Minibinder design against ModE

The target was the DNA-binding transcriptional regulator ModE from an unclassified Syntrophorhabdus, possibly a single domain of it.

Target sequence: MEIHFDVWLDHQGKAFGEECFRLLEAVETTGSLNKAAAEVNLSYGGVLRVLRRSEERLGFALLERRIGGSSGGGSRLTPEAMDLMARYRLFTEELLRATRHIYKEHVDLDERSIH

Starting binder: ESLYITARVKAEGDLIIVYLKMEVGDKTAYFILVYDENGEPTIYVFYDKDSKNALKAKEFLKS

Predicted complex (target, then binder):
């Protein structure tokens, strides 16, 4: 069975979810917001909107200027974003396990009205 | 063949509340999971789509 999982943190609206998580992973990997945008198939303006919306709702910055890069610039995750990423990974893994149990015990049986 | 899970996670004091929808085929089920300080979930199961708690979960997931 294939499972499609969409989880978001609500803090005054959709504060952080899979879209922003994948974007931040791409920044961790590439060190560049432009390269990260390409990896997640969003325009640069699109990624800025995703980040701004999340930062407004979370109340802290997600990216900061990379110090000491060869070009004199770049992007890296803030300490707050790194902590958020770690917590999101752990929680979504635990939630997936819980939903597998819920599925087996409560959904795998036919839930339709009996005729 | 696919299971679709949508979850909205909200902090309420020391609790974490998860409003969860499961979809498979034409069937939809709604659940509320409550995680306390120990990280152990208490699971409230709602098969009846018209129950008060199922409607509450549905409304939260629409936003």
């Amino acid at each position: 069975m294939e499972i499609h999982f969409d989880v978001w943190l609500d803090h005054q609206g959709k504060a952080f979810g899979e879209e922003c998580f994948r974007l931040l992973e791409a920044v961790e990997t590439t060190g560049s917001l432009n390269k990260a945008a390409a990896e997640v198939n969003l325009s640069y303006g699109g990624v800025l909107r995703v980040l701004r919306r999340s930062e407004e709702r979370l109340g802290f910055a997600l990216l900061e200027r990379r110090i000491g890069g060869s070009s004199g610039g770049g992007s890296r995750l803030t300490p707050e974003a790194m902590d958020l990423m770690a917590r999101y990974r752990l929680f979504t893994e635990e939630l997936l396990r819980a939903t597998r149990h819920i599925y087996k015990e409560h959904v795998d049986l036919d839930e339709r009205s009996i005729h | 063949e696919s299971l679709y899970i949508t979850a909205r996670v909200k902090a309420e004091g020391d609790l974490i509340i998860v409003y969860l929808k499961m979809e498979v085929g034409d069937k939809t089920a709604y659940f509320i999971l409550v995680y306390d300080e120990n990280g152990e979930p208490t699971i409230y199961v709602f098969y009846d789509k018209d129950s008060k708690n199922a409607l509450k979960a549905k409304e939260f997931l629409k936003s």

All structures and effects described here came from computation, and none was measured experimentally.

Round 1. I5->R + R8->F + F31->I made predicted binding much weaker, and the starting design remained the template. No reliable complex emerged. Binder I5 had rested against target I3, F5 and T99, so arginine probably put a charge in a largely nonpolar site. Phenylalanine also could not preserve R8's salt bridge to target D10.

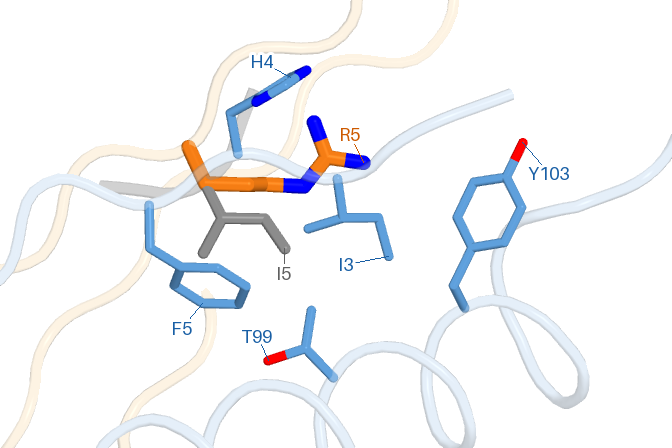
I5->R near target I3, F5 and T99, with the old side chain gray, the new one orange and target residues blue. In every panel, a dashed line is a polar contact in that particular model; the text counts only contacts that most of the models share.

Round 2. With L3->F + I16->L + K27->L, the modelled interface deteriorated sharply, and the changes were dropped. Binder L3 had touched target M1, I3 and Y103, while I16 met F91 and K27 met E111. The first two changes kept nonpolar character, so shape may have mattered, but the placement was too uncertain to tell.

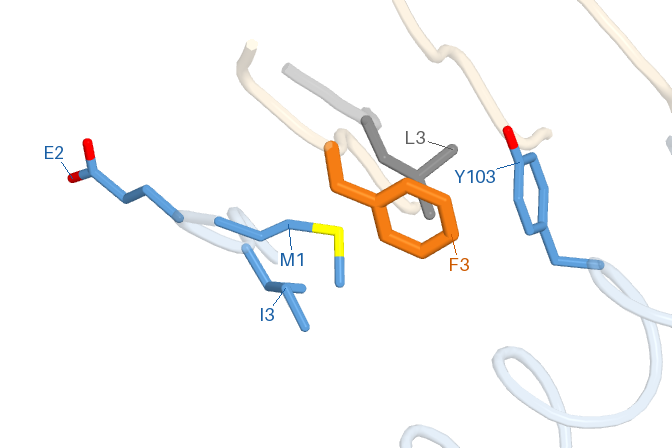
L3->F beside target M1, I3 and Y103.

Round 3. E1->P + S2->R + V45->I was predicted to diminish binding greatly and was discarded. Binder E1 had made a backbone hydrogen bond with target E2, and S2 had hydrogen-bonded to target H4. Proline and arginine might have disturbed these bonds, though no dependable model showed it.

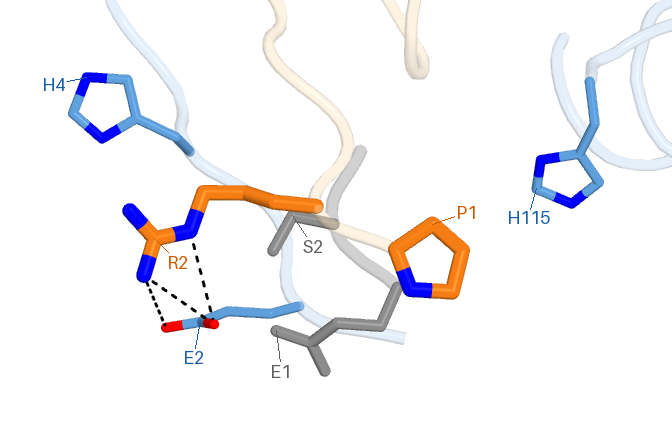
S2->R and E1->P near target E2 and H4.

Round 4. S2->F + K27->Y + Y47->Q left predicted binding about the same, and the template stood. Binder F2 traded the hydrogen bond to target H4 for packing against E2 and H4. Y27 met target V107 and hydrogen-bonded to D110, whereas Q47 lost tyrosine's bond to the H106 backbone. Gains and losses may have cancelled.

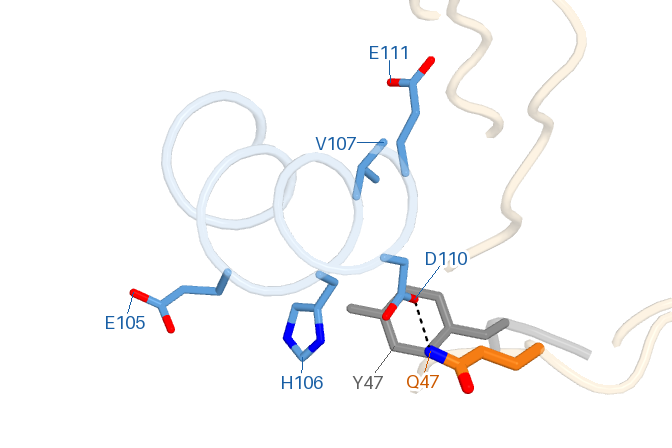
Y47->Q near target H106, D110 and E111.

Round 5. L20->M + V45->P + F46->I made predicted binding stronger and became the template. Binder position 20 shifted its contact from target T99 to L95, P45 still lay against H106, and position 46 had no lasting contact before or after. Elsewhere, binder Y35 gained a hydrogen bond to target E94 and R8 reached K14, while contacts with I3 and W8 thinned. Flexible methionine may have let the binder settle differently, but no single change could be credited.

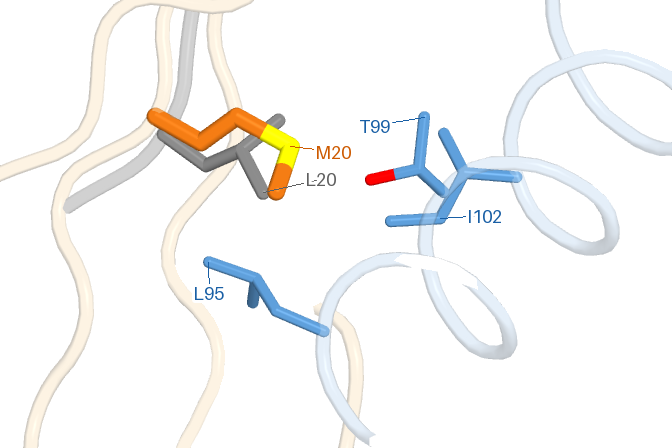
L20->M among target L95, T99 and I102.

Round 6. I5->W + M20->N + F31->L was predicted to impair binding severely and was set aside. The model gave no trustworthy arrangement. Tryptophan may have crowded target F5 and T99, asparagine brought a polar group toward L95, and leucine removed the binder's aromatic ring from I102, H106 and V107.

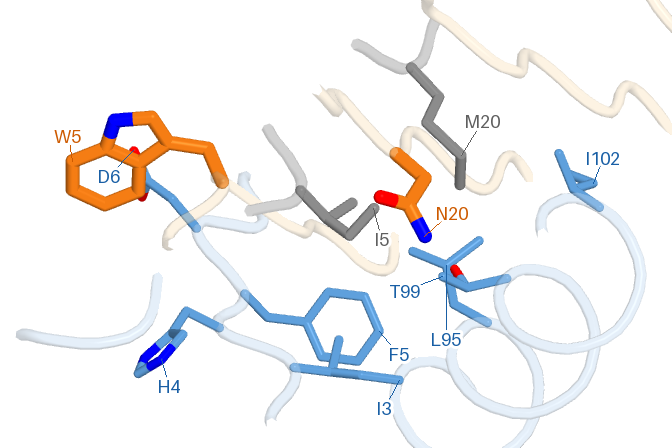
I5->W and M20->N laid onto the template's pose, near target F5, L95 and T99.

Round 7. Predicted binding was far weaker after A7->F + F31->H + P45->S, which was not kept. Binder A7 had paired its backbone with target D6 and W8 and rested its methyl group on V7, where a ring might not fit. The other changes made the surface facing target H106 more polar. The complex was too uncertain to separate these possibilities.

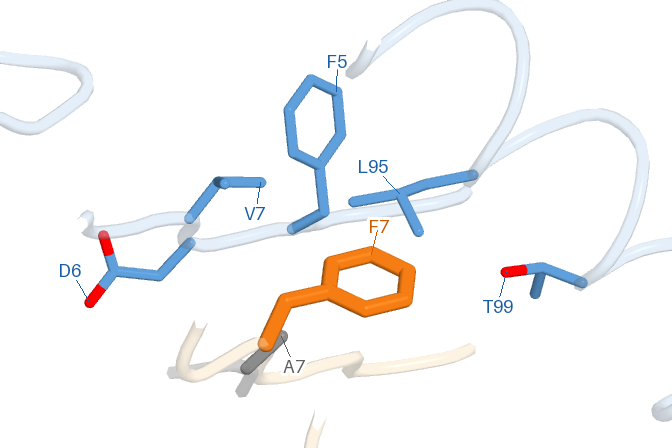
A7->F beside target F5, D6 and V7.

Round 8. A7->R + V9->A + F60->I was expected to hurt binding badly, so the template stayed. No convincing pose was found. Arginine again enlarged binder position 7, this time with a charge, while alanine probably gave up V9's nonpolar packing against target L9 and F91. Binder F60 had touched target D10.

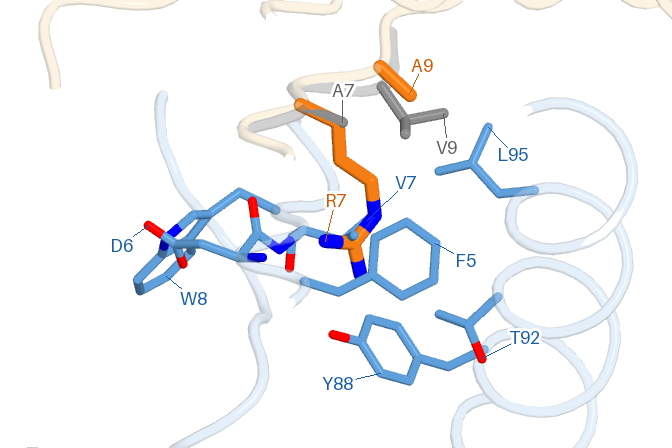
A7->R and V9->A laid onto the template's pose, near target V7, W8 and L95.

Round 9. L3->W + R8->H + V9->Y was predicted to diminish binding and was rejected. Both aromatic replacements at binder positions 3 and 9 kept their backbone bonds and reached further, W3 to target T99 and R100, and Y9 to V7 and W8. However, H8 lost the salt bridge to target D10, and binder Y35 lost its bond to E94. The extra packing apparently did not repay these polar losses.

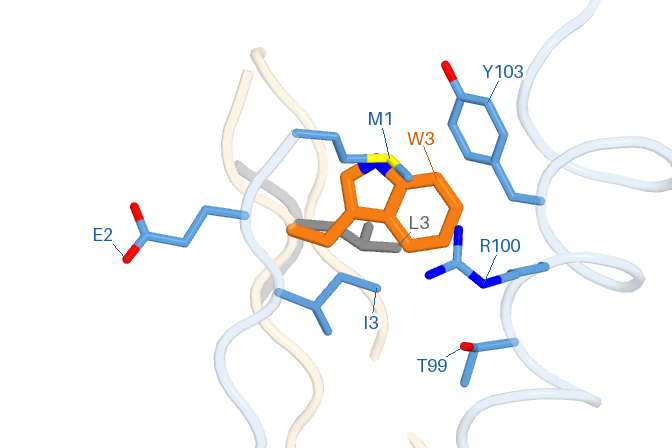
L3->W among target M1, I3, R100 and Y103.

Round 10. The changes E1->N + M22->D + S63->T impaired predicted binding heavily and were abandoned. The binder's two terminal residues had only grazed the target, whereas M22 had nestled against target T99, I102, Y103 and V107. A carboxylate in that mostly nonpolar patch was the likeliest cause, although no reliable structure confirmed it.

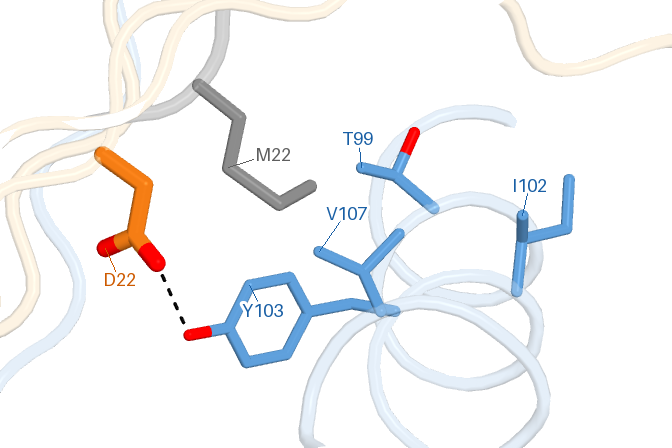
M22->D facing target T99, I102, Y103 and V107.

Round 11. Under Y4->H + I5->F + F60->K, the modelled interface deteriorated greatly, and the template was retained. Binder H4 still touched target H4, and F5 added contacts with target I3 and V7. K60 left target D10, and binder Y35 lost its bond to E94. Phenylalanine may have been too bulky between the paired strands, but the contacts did not explain so large a decline.

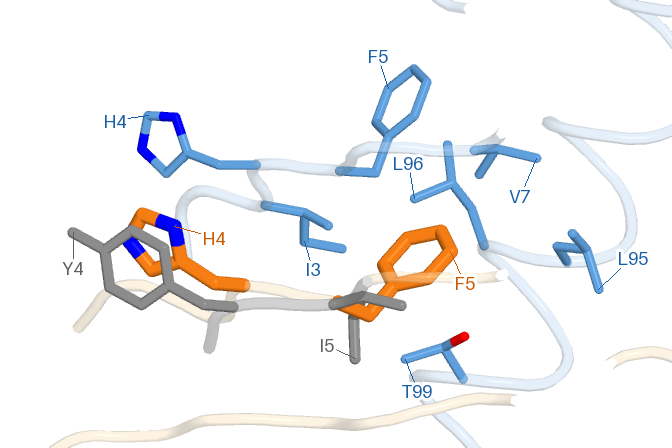
I5->F and Y4->H near target I3, H4, F5 and V7.

Round 12. I5->V + K49->P + K62->L was predicted to boost binding and was carried forward. Binder V5 kept the backbone bonds to target H4 and D6 and the contact with target F5, but no longer reached T99. Binder M22 lost target Y103, and positions 49 and 62 stayed out of steady contact. The contacts offered no clear reason for the gain, though a small, strand-favoring valine may have eased the fit.

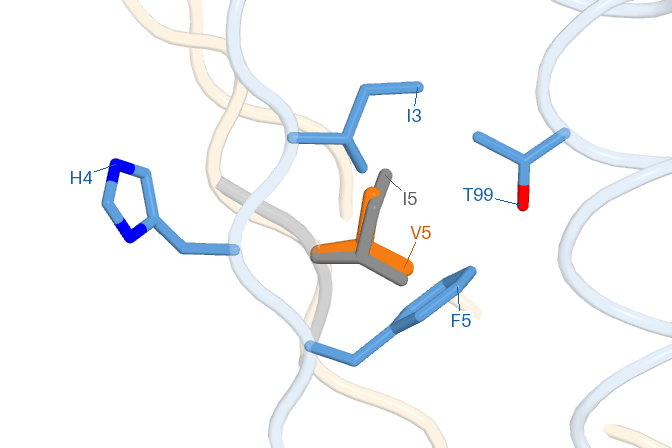
I5->V beside target H4, F5 and T99.

Round 13. S2->K + Y4->N + P45->T gave weaker predicted binding and was not adopted. Binder K2 lay against target E2 and H4 without serine's hydrogen bond, and N4 only brushed the histidine that tyrosine had covered. T45 gained a hydrogen bond to target H106, which seemingly did not offset the looser hold on H4.

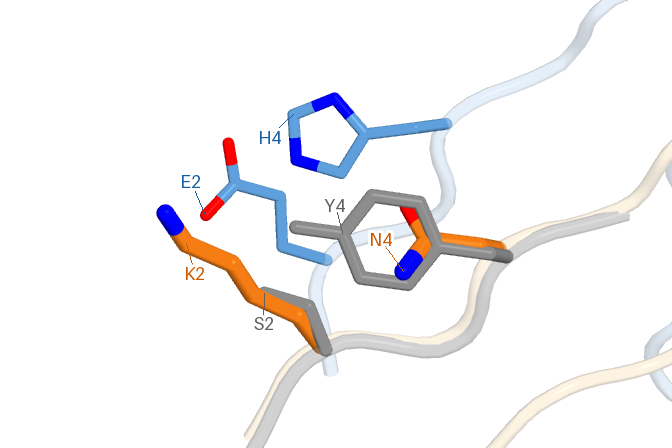
S2->K and Y4->N near target E2 and H4.

Round 14. A7->P + F31->W + Y35->F was expected to hurt binding severely, and the template was unchanged. The binder could not be placed with confidence. Proline lacks the backbone NH that binder position 7 would need for strand pairing at target D6 and W8, and phenylalanine lacks the hydroxyl that had bonded to target E94. Tryptophan may also have crowded I102 and H106.

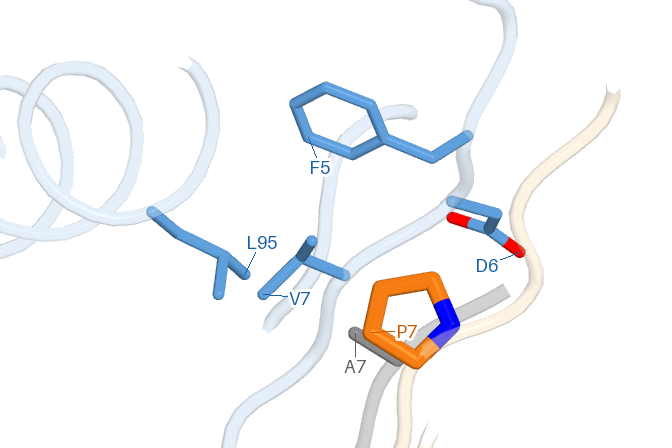
A7->P beside target F5, D6 and V7.

Round 15. With S2->D + P41->R + L62->N, the modelled interface improved, and this variant became the template. Binder D2 kept a hydrogen bond to target H4 and added one to the backbone of E2. Where proline had hardly reached target E94, R41 formed a salt bridge and also leaned on A98. N62 made no lasting contact, and binder Y35 lost target L95. Either new polar link could have accounted for the gain.

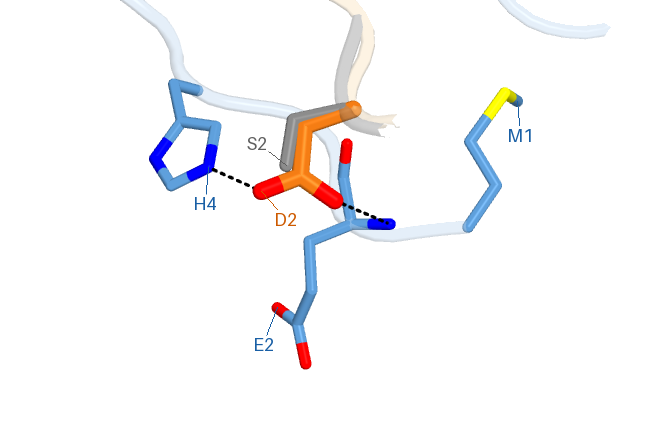
S2->D near target M1, E2 and H4.

Round 16. V24->E + K27->R + K58->E had no appreciable effect on predicted binding and was not carried forward. Binder E24 turned a glancing contact with target Y103 into a hydrogen bond, but R27 lost the salt bridge that K27 had by then formed with target D110. Position 58 had no steady contact either way. The exchange appeared roughly even.

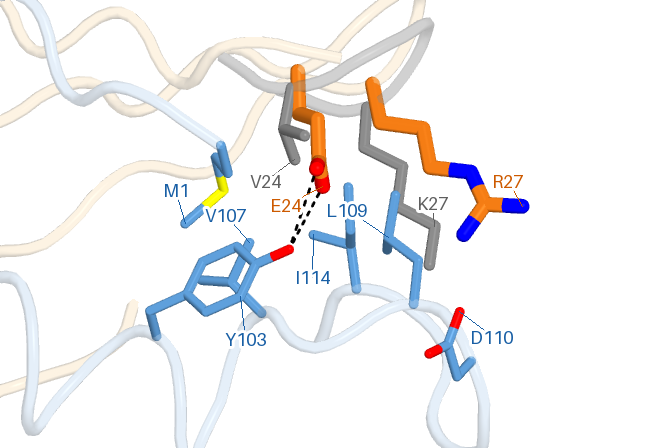
K27->R and V24->E near target Y103, V107 and D110.

Round 17. D2->E + L3->Q + M22->L was predicted to impair binding greatly and was discarded. The longer glutamate lost both of binder D2's hydrogen bonds and brought its negative charge close to target E2. Q3 kept leucine's contacts but set a polar amide among target M1, I3 and Y103. L22 scarcely reached T99 and I102, and binder L33 also lost I102. Repulsion and poorer nonpolar packing probably both contributed.

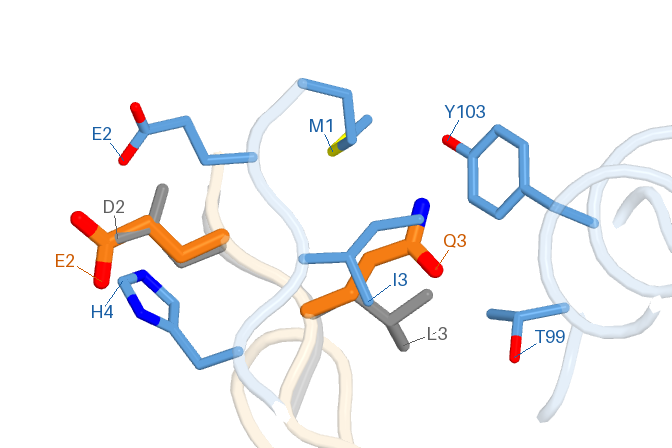
L3->Q and D2->E near target M1, E2, I3 and H4.

The best design was the template from round 15, which combined the changes of rounds 5, 12 and 15. Its predicted binding was much stronger than that of the start, and its interface was modelled with confidence.

Final binder: EDLYVTARVKAEGDLIIVYMKMEVGDKTAYFILVYDENGERTIYPIYDPDSKNALKAKEFLNS

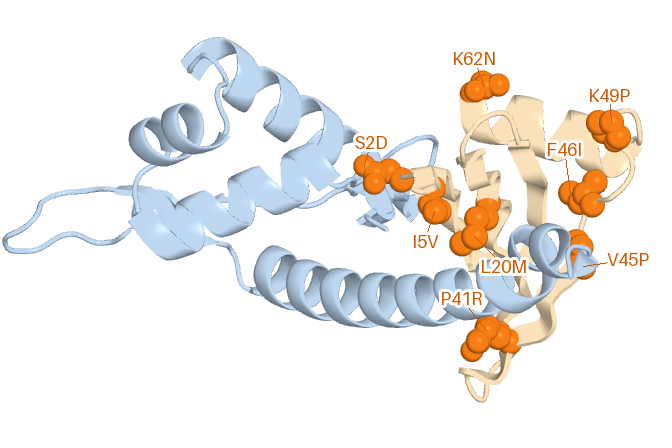
The final complex, with the target pale blue, the binder pale orange and side chains differing from the start as orange spheres.

The predictions favored a binder that paired its first strand with the target's, through backbone bonds from binder positions 3, 5, 7 and 9 to target E2, H4, D6, W8 and D10. Modest nonpolar side chains suited this strand: leucine at 3, valine at 5 and 9, and alanine at 7. The binder's sheet covered the target helix with further nonpolar residues, I16 and V18 around F91 and L95, and M22, F31, L33, I43 and P45 along T99, I102 and H106.

Around this core, the models favored a short hydrogen-bonding residue such as D2 and an aromatic Y4 at target H4, with R8 paired to target D10, and Y35 and R41 to target E94. Binder K27 paired with target D110 but seemed more replaceable. Since changes always came in groups, the warnings were also inferences. The predictions disfavored aromatic or charged residues at binder positions 5 and 7, proline within the paired strand, polar residues at 3, 20 and 22, replacement of F31, and a long acidic side chain beside target E2.